# Reading a Nanobody Interface on a DUF4248 Domain-Containing Protein

Target, a bacterial DUF4248 domain-containing protein: MENSLNQNKVWGWGELALMYFPNISQKSATMQLLKWIRVSDELVGQLEKSGWHPGKKYLTPRQKDYIVGHLGEP

Starting binder, a nanobody (both chains are numbered sequentially): QVQLQESGGGLVQAGGSLRLSCAGSGRTDSINSMAWFRQAPGKEREFVSSIIVPTGRTVYRDSVKGRFTIARDNAANAVYLQMNSLKPEDTAVYYCAAYDDSTDELYWGQGTQVTVSS

Structure prediction before any mutation:
């Protein structure tokens, strides 16, 4: 069970991808999530400005919130 | 390569409903997910909803939750978007997309126009 203090959790990139695309390999899930993200120049810009790029293993809470704000809750 | 064709767009009054269809043909056996995006004039294409082919799991942009429903045909080549309680801000060209797991590529339809009048 996720605890009530988890709103500032540092998320694994693969962890978030598997929440959007469960029951497949983490590699496939991350490739799909990246393709969905890259459709939006605004989202890419928000992520890049905040220091995230392909290859980073972790997301800050703000980076996770950018993704969820554009794609909806997984 | 998968080919995608949208249909079902049109003009509808605010509060109304519309059902979009996306038919897939060609190579479809490695499609892992299908999605709807939309693009309003002067804006970038934005995510609306997706469905994971193996599991049926769905995701929705927050602004359409509770109003739109994505569903997939048992034939595995088609996806639908039921749009209820339509608002003028839903006016856009709606695009179907499919992710091919074997090529790691997104494939797009040509789009179908939805216009919601107030």
């Amino acid at each position: 069970m996720e605890n009530s203090l988890n709103q500032n959790k540092v998320w694994g990139w693969g962890e978030l991808a598997l929440m959007y695309f469960p029951n497949i390999s983490q590699k496939s899930a991350t490739m799909q999530l990246l393709k969905w993200i890259r459709v939006s120049d605004e989202l890419v810009g928000q992520l890049e400005k905040s220091g995230w790029h392909p290859g980073k293993k972790y997301l800050t809470p703000r980076q996770k919130d950018y993704i969820v704000g554009h794609l909806g809750e997984p | 390569q998968v080919q995608l064709q949208e249909s079902g767009g049109g003009l509808v009054q605010a509060g109304g409903s519309l059902r979009l269809s996306c038919a897939g043909s060609g190579r479809t056996d490695s499609i892992n997910s299908m999605a709807w995006f939309r693009q309003a004039p002067g804006k970038e294409r934005e995510f609306v909803s997706s469905i994971i082919v193996p599991t049926g799991r769905t995701v929705y942009r927050d602004s359409v939750k509770g109003r739109f429903t994505i569903a997939r045909d048992n034939a595995a080549n088609a996806v639908y978007l039921q749009m209820n309680s339509l608002k003028p801000e839903d006016t856009a060209v709606y695009y179907c997309a499919a992710y091919d797991d074997s090529t790691d590529e997104l494939y797009w339809g040509q789009g179908t126009q939805v216009t919601v009048s107030s």

The structures and the effects described here are all computed, and no experiment has confirmed any of them.

## 1. Ser33Phe

Ser33 sits in CDR1 of the binder, where its small polar side chain hydrogen-bonds to the target's Gln32. The mutation Ser33Phe replaces it with a large aromatic ring.

Regarding the target, the Ser33Phe variant is predicted to be a far worse binder than the parent, so serine stays. The model cannot place Phe33 with confidence. Phenylalanine has no side-chain group able to hydrogen-bond, so losing the link to Gln32 may be part of the cost.

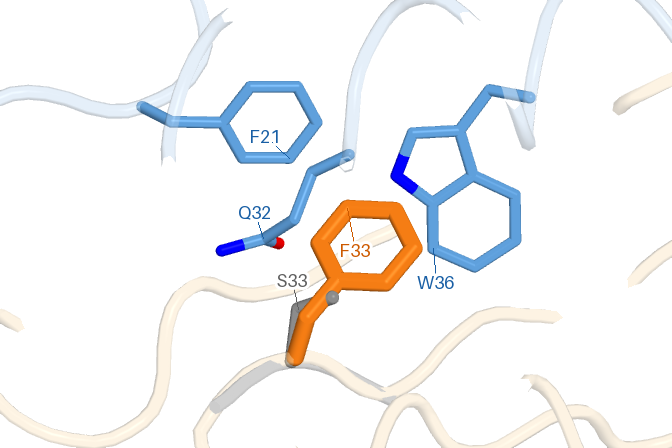
Close-up of Ser33Phe in the binder, with the old side chain in gray, the new one in orange and the target's Phe21, Gln32 and Trp36 in blue. In every panel, a dashed line is a polar contact in that particular model; the discussion ignores those that don't recur across predictions.

## 2. Asp101Ser

Asp101 lies in CDR3 of the binder and makes only slight contact with the target's Ser28. Asp101Ser removes a negative charge but keeps a small polar side chain.

Asp101Ser in the binder is expected to leave affinity for the target about where it was, and the parent is kept. Ser101 has no lasting contact with the target, while the binder's Val59 now also packs against the target's Gly72. With so little contact to lose, a near-neutral result is plausible.

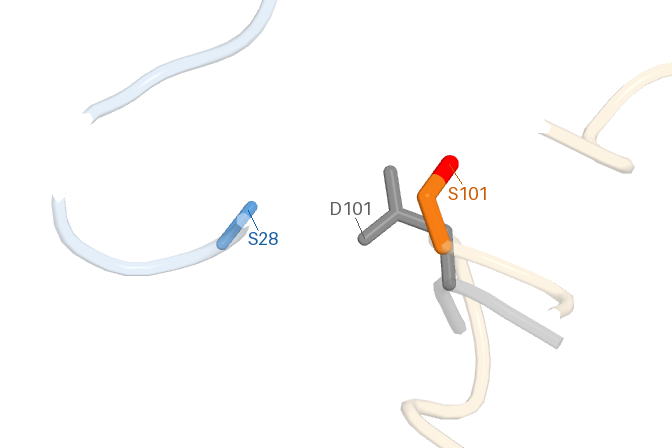
Close-up of Asp101Ser in the binder, with the target's Ser28.

## 3. Tyr99Pro and Asp101Gly

This variant carries two CDR3 mutations. Tyr99 packs against the target's Gln32 and Lys35, and Asp101 again has its slight contact with Ser28. Tyr99Pro removes an aromatic side chain, and Asp101Gly removes a side chain altogether.

Binding to the target after the two mutations is predicted to be much reduced, tentatively, and neither is carried forward. Neither new residue is placed with confidence. Proline stiffens a backbone and glycine loosens it, so the loop's shape may have suffered, but the pair was tested together and the blame cannot be divided.

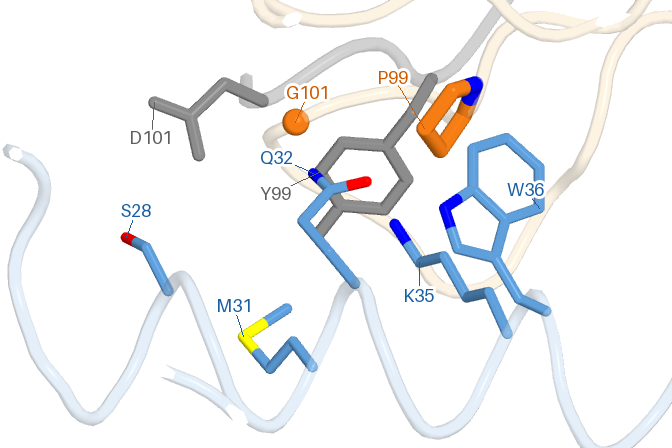
Close-up of Tyr99Pro and Asp101Gly in the binder, with the target's Ser28, Met31, Gln32, Lys35 and Trp36.

## 4. Ser33Lys and Tyr99Trp

Here one mutation falls in CDR1 and one in CDR3. Ser33 hydrogen-bonds to the target's Gln32, and Tyr99 packs against Gln32 and Lys35. Ser33Lys brings in a long, positively charged side chain, while Tyr99Trp swaps one aromatic residue for a bulkier one.

The binder with Ser33Lys and Tyr99Trp is predicted to be a far weaker hit than the parent, which remains unchanged. Neither Lys33 nor Trp99 has a trustworthy position. The new positive charge may be unwelcome in a region that includes the target's Lys35, though the added bulk at position 99 could matter as much.

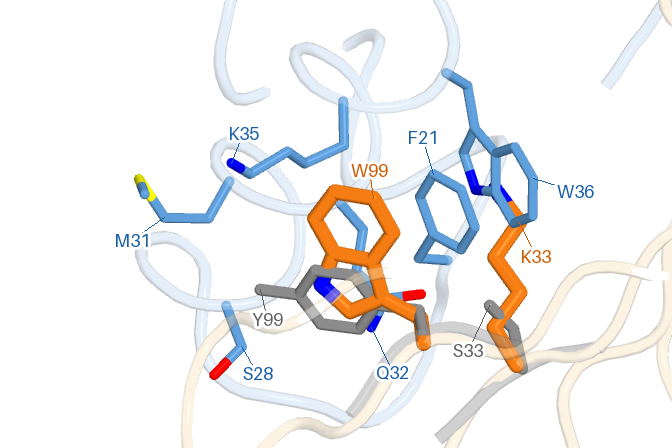
Close-up of Ser33Lys and Tyr99Trp in the binder, with the target's Phe21, Ser28, Met31, Gln32, Lys35 and Trp36.

## 5. Asn32Leu and Thr55Asp

Asn32, in CDR1, packs against the target's Ile24 and Gln32 and hydrogen-bonds to Gln32. Thr55, in CDR2, packs against the target's Asn23. Asn32Leu makes the first position greasy; Thr55Asp makes the second negatively charged.

The binder is altered by both mutations, and its grip on the target is predicted to be tightened. Leu32 and Asp55 are carried forward together. Leu32 keeps the contact with Ile24 but gives up Gln32, while Asp55 hydrogen-bonds to Asn23. Elsewhere, the binder's Phe47 and Ser50 now pack against the target's Trp36 and Ile52 reaches Pro22, while Ala97 loses Trp36. A greasy residue facing Ile24 and a polar one facing Asn23 are both sensible matches, but neither mutation can claim the gain alone.

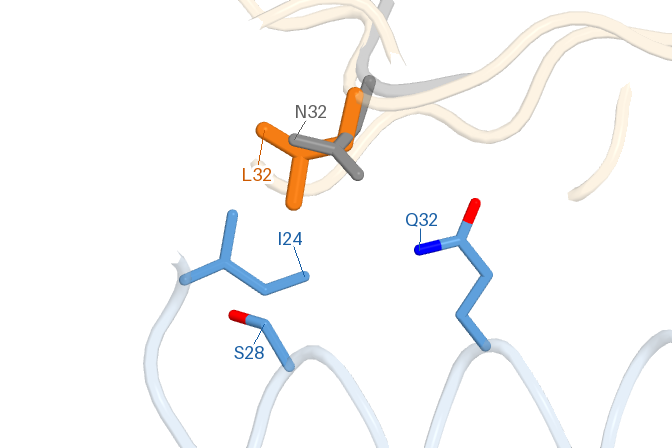
Close-up of Asn32Leu in the binder, with the target's Ile24, Ser28 and Gln32.

## 6. Pro54Ser

Pro54, in CDR2, makes only marginal contact with the target's Ile24. Pro54Ser exchanges a rigid, nonpolar residue for a small polar one.

Regarding the target, the Pro54Ser variant is predicted to be about as good a binder as the parent, and proline is retained. Ser54 holds no steady contact, and the binder's Phe37 no longer packs against the target's Trp36. The original contact was so slight that its loss may cost little.

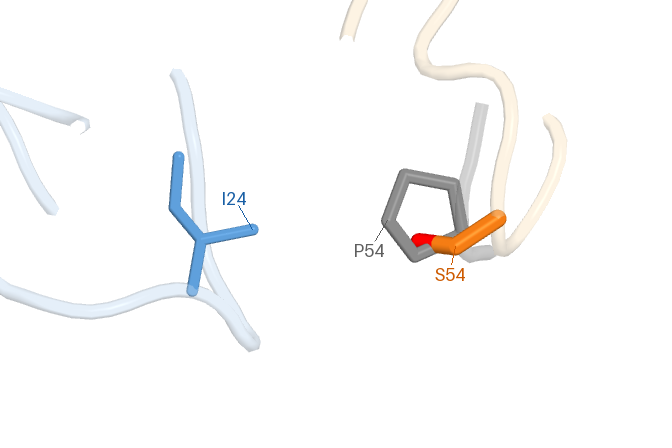
Close-up of Pro54Ser in the binder, with the target's Ile24.

## 7. Ser33Trp

The mutation returns to Ser33 and its hydrogen bond to the target's Gln32. Ser33Trp introduces the largest aromatic side chain.

Ser33Trp in the binder is expected to leave affinity for the target roughly intact, and serine stays in the parent. Trp33 packs against the target's Phe21 and Trp36 and still hydrogen-bonds to Gln32. Around it, the binder's Leu32 gains Gln32, and Ile52 and Val59 gain Trp36; in exchange, Phe37 loses Trp36, Ile52 loses Pro22 and Asp101 loses a hydrogen bond to Ser28. Tryptophan, unlike phenylalanine, can hydrogen-bond through its side chain, which may explain why this large ring is tolerated.

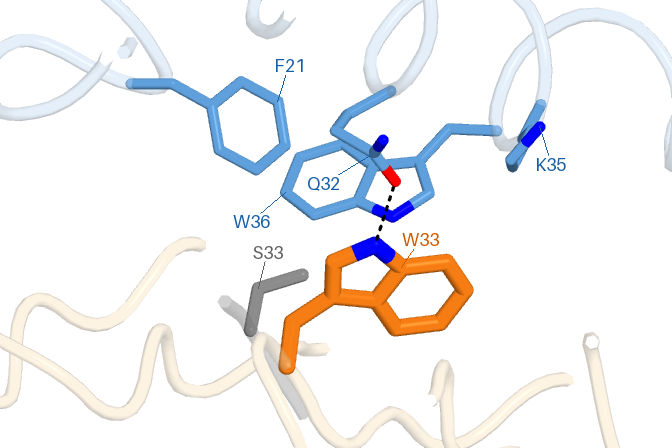
Close-up of Ser33Trp in the binder, with the target's Phe21, Gln32, Lys35 and Trp36.

## 8. Val59Ala

Val59, in CDR2, packs against the target's Tyr20. Val59Ala trims this greasy side chain to a single methyl group.

Binding to the target after Val59Ala is predicted to be greatly reduced, tentatively, and valine is kept. Ala59 loses Tyr20 and makes only a faint contact with the target's Leu71. The likely reason is size: alanine offers too little greasy surface to replace what valine provided.

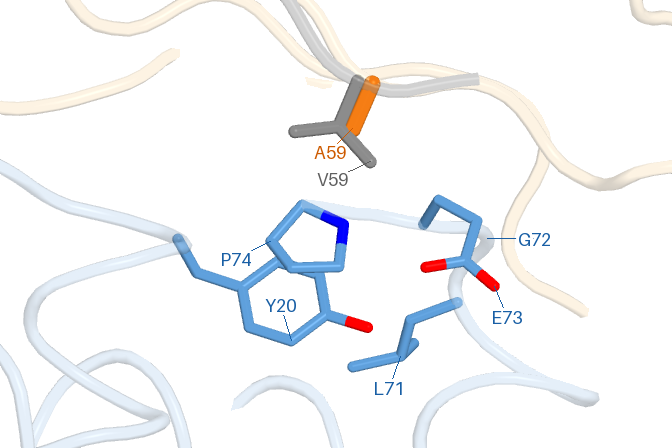
Close-up of Val59Ala in the binder, with the target's Tyr20, Leu71, Gly72, Glu73 and Pro74.

## 9. Leu32Val

Leu32, in CDR1, packs against the target's Ile24. Leu32Val keeps the position greasy but shortens the side chain.

The binder with Leu32Val is predicted to be a hit comparable to the parent, which keeps its leucine. Val32 still packs against Ile24. The binder's Asp104 gains a salt bridge with the target's Lys27, while Ile52 loses Pro22 and Leu106 loses Trp36. Retaining a greasy contact with Ile24 probably accounts for much of the tolerance.

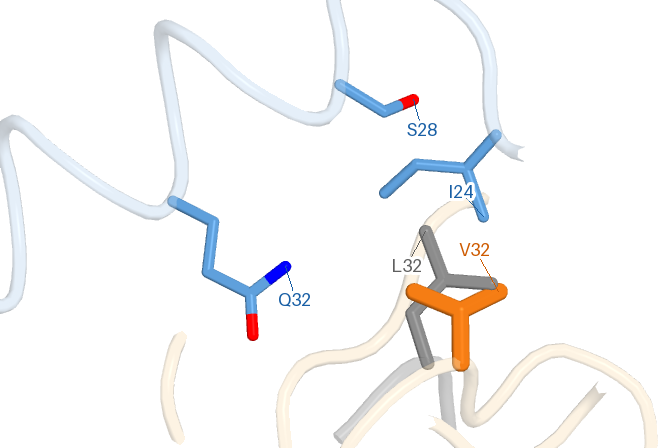
Close-up of Leu32Val in the binder, with the target's Ile24, Ser28 and Gln32.

## 10. Tyr99Phe

Tyr99, in CDR3, packs against the target's Gln32 and Lys35. Tyr99Phe removes only the hydroxyl group and leaves the aromatic ring.

The binder is altered by Tyr99Phe, and its grip on the target is predicted to stay about as it was; tyrosine remains in the parent. Phe99 packs against Met31 and Gln32 instead, and the binder's Glu105 forms a salt bridge with Lys35. The ring appears to matter more than the hydroxyl here.

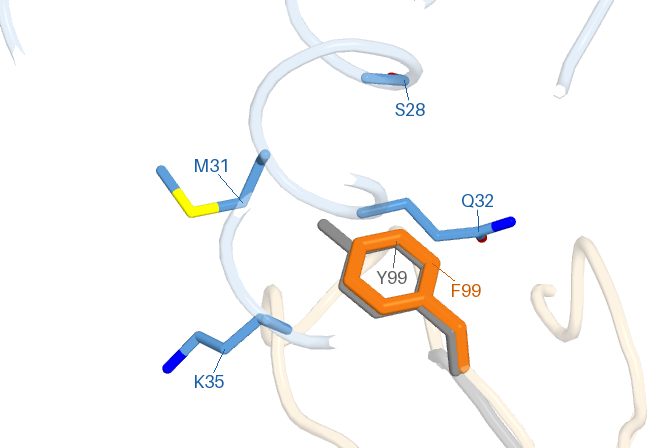
Close-up of Tyr99Phe in the binder, with the target's Ser28, Met31, Gln32 and Lys35.

## 11. Glu105Asp

In the parent, Glu105 of CDR3 has only a weak contact with the target's Lys35. Glu105Asp preserves the negative charge on a shorter side chain.

Regarding the target, the Glu105Asp variant is predicted to be about as good a binder as the parent, and glutamate stays. Asp105 touches Lys35 just as lightly. With the charge unchanged and the contact slight, there is little reason to expect a difference.

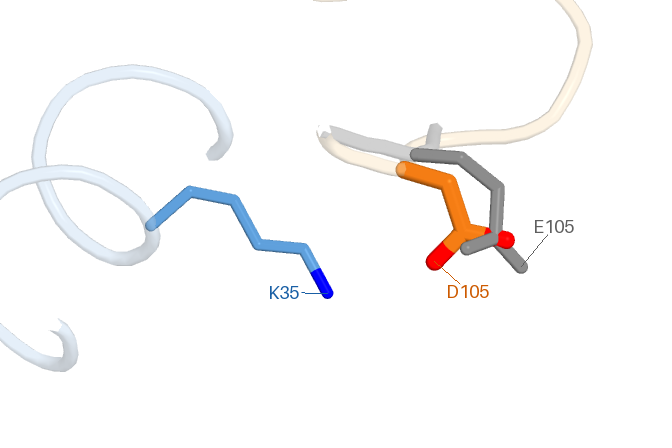
Close-up of Glu105Asp in the binder, with the target's Lys35.

## 12. Ile52Thr

Ile52, in CDR2, packs against the target's Phe21 and Pro22. Ile52Thr substitutes a smaller, more polar side chain.

Ile52Thr in the binder is expected to raise affinity for the target, and Thr52 joins the parent. It keeps Phe21 but loses Pro22, so the contacts alone do not explain the gain. A smaller side chain may simply fit better against Phe21.

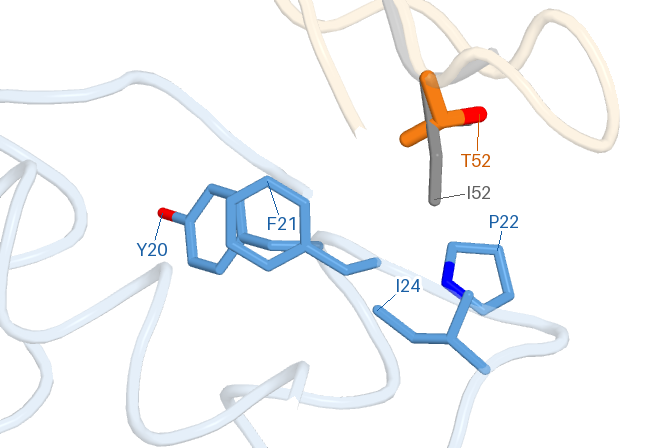
Close-up of Ile52Thr in the binder, with the target's Tyr20, Phe21, Pro22 and Ile24.

## 13. Asp55Asn and Leu106Val

Asp55, in CDR2, hydrogen-bonds to the target's Asn23. Leu106, in CDR3, packs against Lys35 and Trp36. Asp55Asn removes a negative charge, and Leu106Val shortens a greasy side chain.

Binding to the target after these two mutations is predicted to be reduced, tentatively, so both are dropped. Asn55 hydrogen-bonds to the backbone of Pro22 instead, while Val106 keeps both of leucine's contacts. The binder's Ala35 and Tyr99 gain Trp36, but Phe47 and Ser50 lose it, and Thr52 loses Phe21. Those losses may explain the decline, though not which mutation caused it.

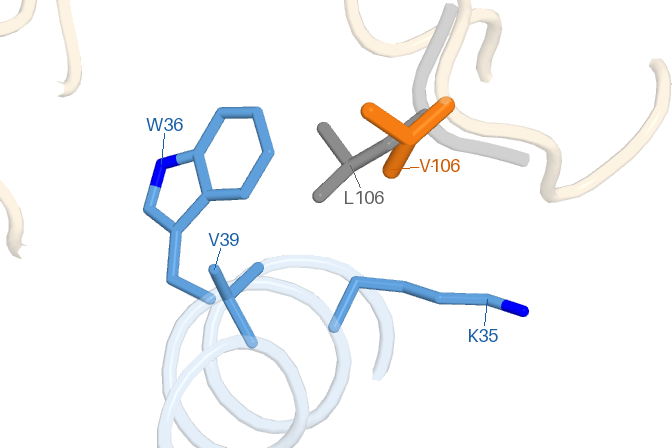
Close-up of Leu106Val in the binder, with the target's Lys35, Trp36 and Val39.

## 14. Leu32Val and Ser33Phe

Two neighboring CDR1 positions change together. Leu32 packs against the target's Ile24, and Ser33 hydrogen-bonds to Gln32. Leu32Val is a modest trim; Ser33Phe again places a bulky, nonpolar ring beside it.

The binder with Leu32Val and Ser33Phe is predicted to be a far weaker hit than the parent, and neither mutation is kept. Neither residue is confidently positioned. Each has been tried alone on an earlier parent, where valine made little difference and phenylalanine was predicted to be very costly, so Phe33 is the likelier culprit.

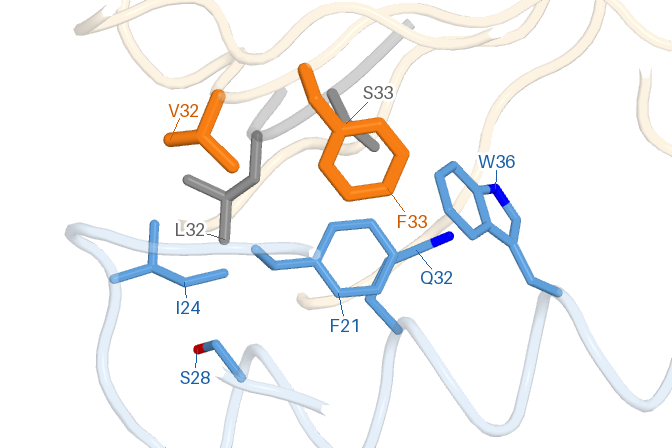
Close-up of Leu32Val and Ser33Phe in the binder, with the target's Phe21, Ile24, Ser28, Gln32 and Trp36.

## 15. Arg57His

Arg57, in CDR2, hydrogen-bonds to the backbone of the target's Met19 and Pro74 and packs against Pro22. Arg57His replaces it with a shorter, ring-bearing side chain.

The binder is altered by Arg57His, and its grip on the target is predicted to be tightened. His57 is carried forward. It keeps the hydrogen bond to the Met19 backbone and the packing against Pro22 but gives up the bond to Pro74, against which the binder's Val59 now packs. The shorter side chain may make room for that greasy contact.

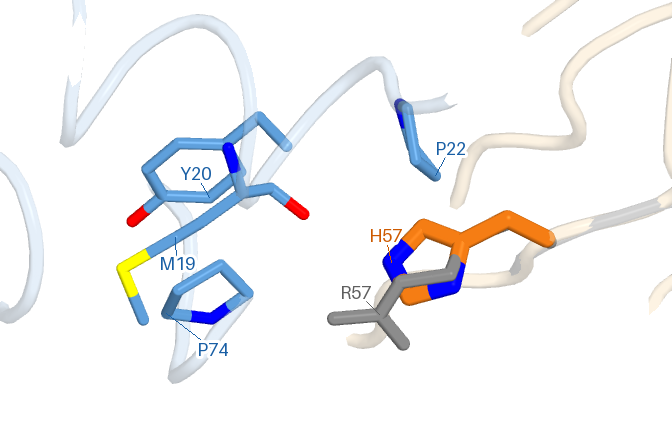
Close-up of Arg57His in the binder, with the target's Met19, Tyr20, Pro22 and Pro74.

## 16. Asp104Trp and Glu105Gln

Both mutations lie in CDR3. Asp104 packs against the target's Met31, and its backbone hydrogen-bonds to Lys35; Glu105 touches Lys35 only lightly. Asp104Trp and Glu105Gln together remove two negative charges.

Regarding the target, this double variant is predicted to be about as good a binder as the parent, which is left unchanged. Trp104 packs against Lys27 and Met31 and keeps the backbone hydrogen bond, Gln105 still grazes Lys35, and the binder's Tyr99 gains Met31. The two acidic side chains seem dispensable here, at least when replaced as a pair.

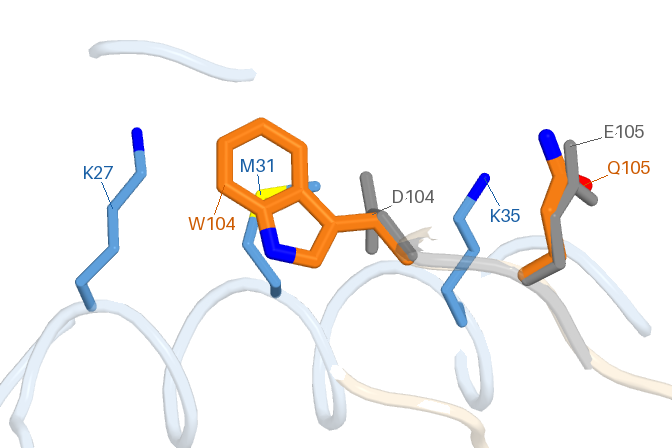
Close-up of Asp104Trp and Glu105Gln in the binder, with the target's Lys27, Met31 and Lys35.

## 17. Thr52Val

Thr52, in CDR2, packs against the target's Phe21. Thr52Val keeps a similar size but removes the hydroxyl group.

Thr52Val in the binder is expected to leave affinity for the target essentially intact, and threonine is retained. Val52 also packs against Phe21. The hydroxyl therefore seems unnecessary, which points to size rather than polarity at this position.

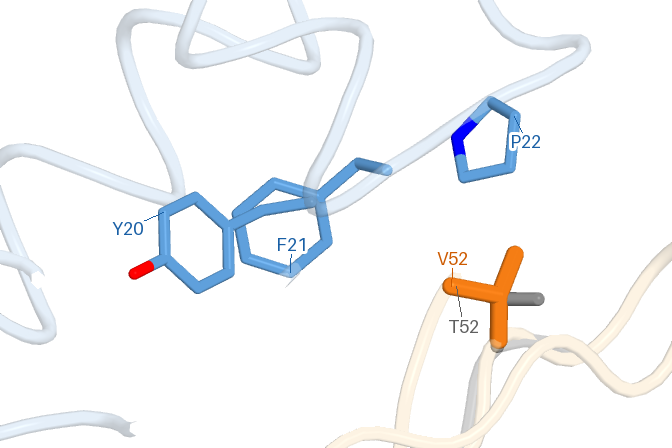
Close-up of Thr52Val in the binder, with the target's Tyr20, Phe21 and Pro22.

## 18. Leu106Ile

Leu106, in CDR3, packs against the target's Lys35 and Trp36. Leu106Ile rearranges the same greasy bulk.

Binding to the target after Leu106Ile is predicted to be about unchanged, tentatively, and leucine stays. Ile106 keeps both contacts, and the binder's Ala35 gains Trp36. Similar size and greasiness probably explain the tolerance.

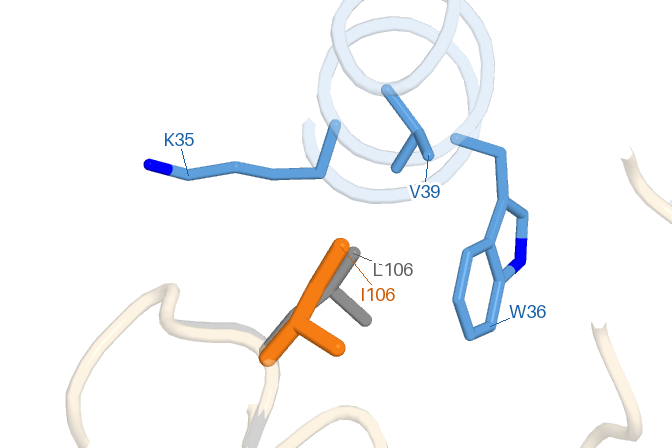
Close-up of Leu106Ile in the binder, with the target's Lys35, Trp36 and Val39.

## The final design

The best design is the parent left after the last variant. It carries Asn32Leu, Ile52Thr, Thr55Asp and Arg57His, all in CDR1 or CDR2, and is predicted to bind far better than the start. Whether it binds in reality is unknown.

Final binder: QVQLQESGGGLVQAGGSLRLSCAGSGRTDSILSMAWFRQAPGKEREFVSSITVPDGHTVYRDSVKGRFTIARDNAANAVYLQMNSLKPEDTAVYYCAAYDDSTDELYWGQGTQVTVSS

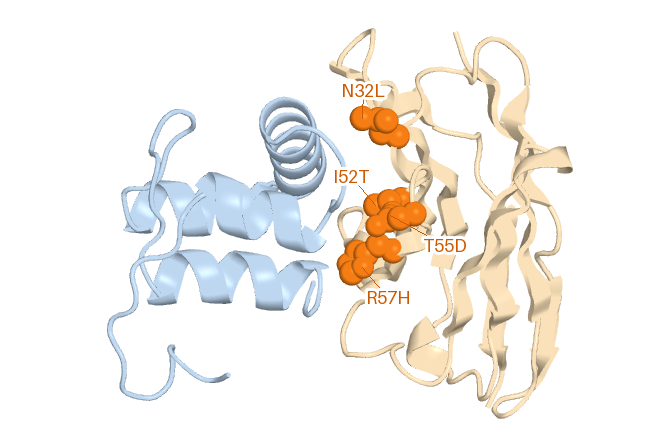
The whole final complex, with the target in pale blue, the binder in pale orange and the side chains that differ from the start as orange spheres.

## What this target wants from a binder

The predictions favor a greasy CDR1 residue at position 32, facing the target's Ile24; leucine and valine perform alike. At position 33 they favor a side chain that can hydrogen-bond to Gln32. Serine and tryptophan both do so, while phenylalanine is best avoided. Lysine is doubtful, having been tried only alongside Tyr99Trp.

In CDR2, Val59 looks essential among the residues tested, since trimming it to alanine is predicted to be very costly. Position 52 favors threonine or valine over the larger isoleucine against Phe21, and position 57 favors histidine over arginine. Aspartate at 55 suits Asn23, but its support comes only from paired mutations.

In CDR3, position 99 favors an aromatic ring, either tyrosine or phenylalanine; proline and tryptophan there appeared only in poor double variants. Position 106 accepts leucine or isoleucine against Lys35 and Trp36, with valine unresolved. Positions 101, 104 and 105 tolerate at least some loss of negative charge, so they offer freedom more than grip.

The framework also contributes, with Phe37, Phe47 and Trp108 packing against a greasy patch that includes the target's Trp36, Val39 and Leu71. None of these was mutated, so their importance is inferred from contacts alone.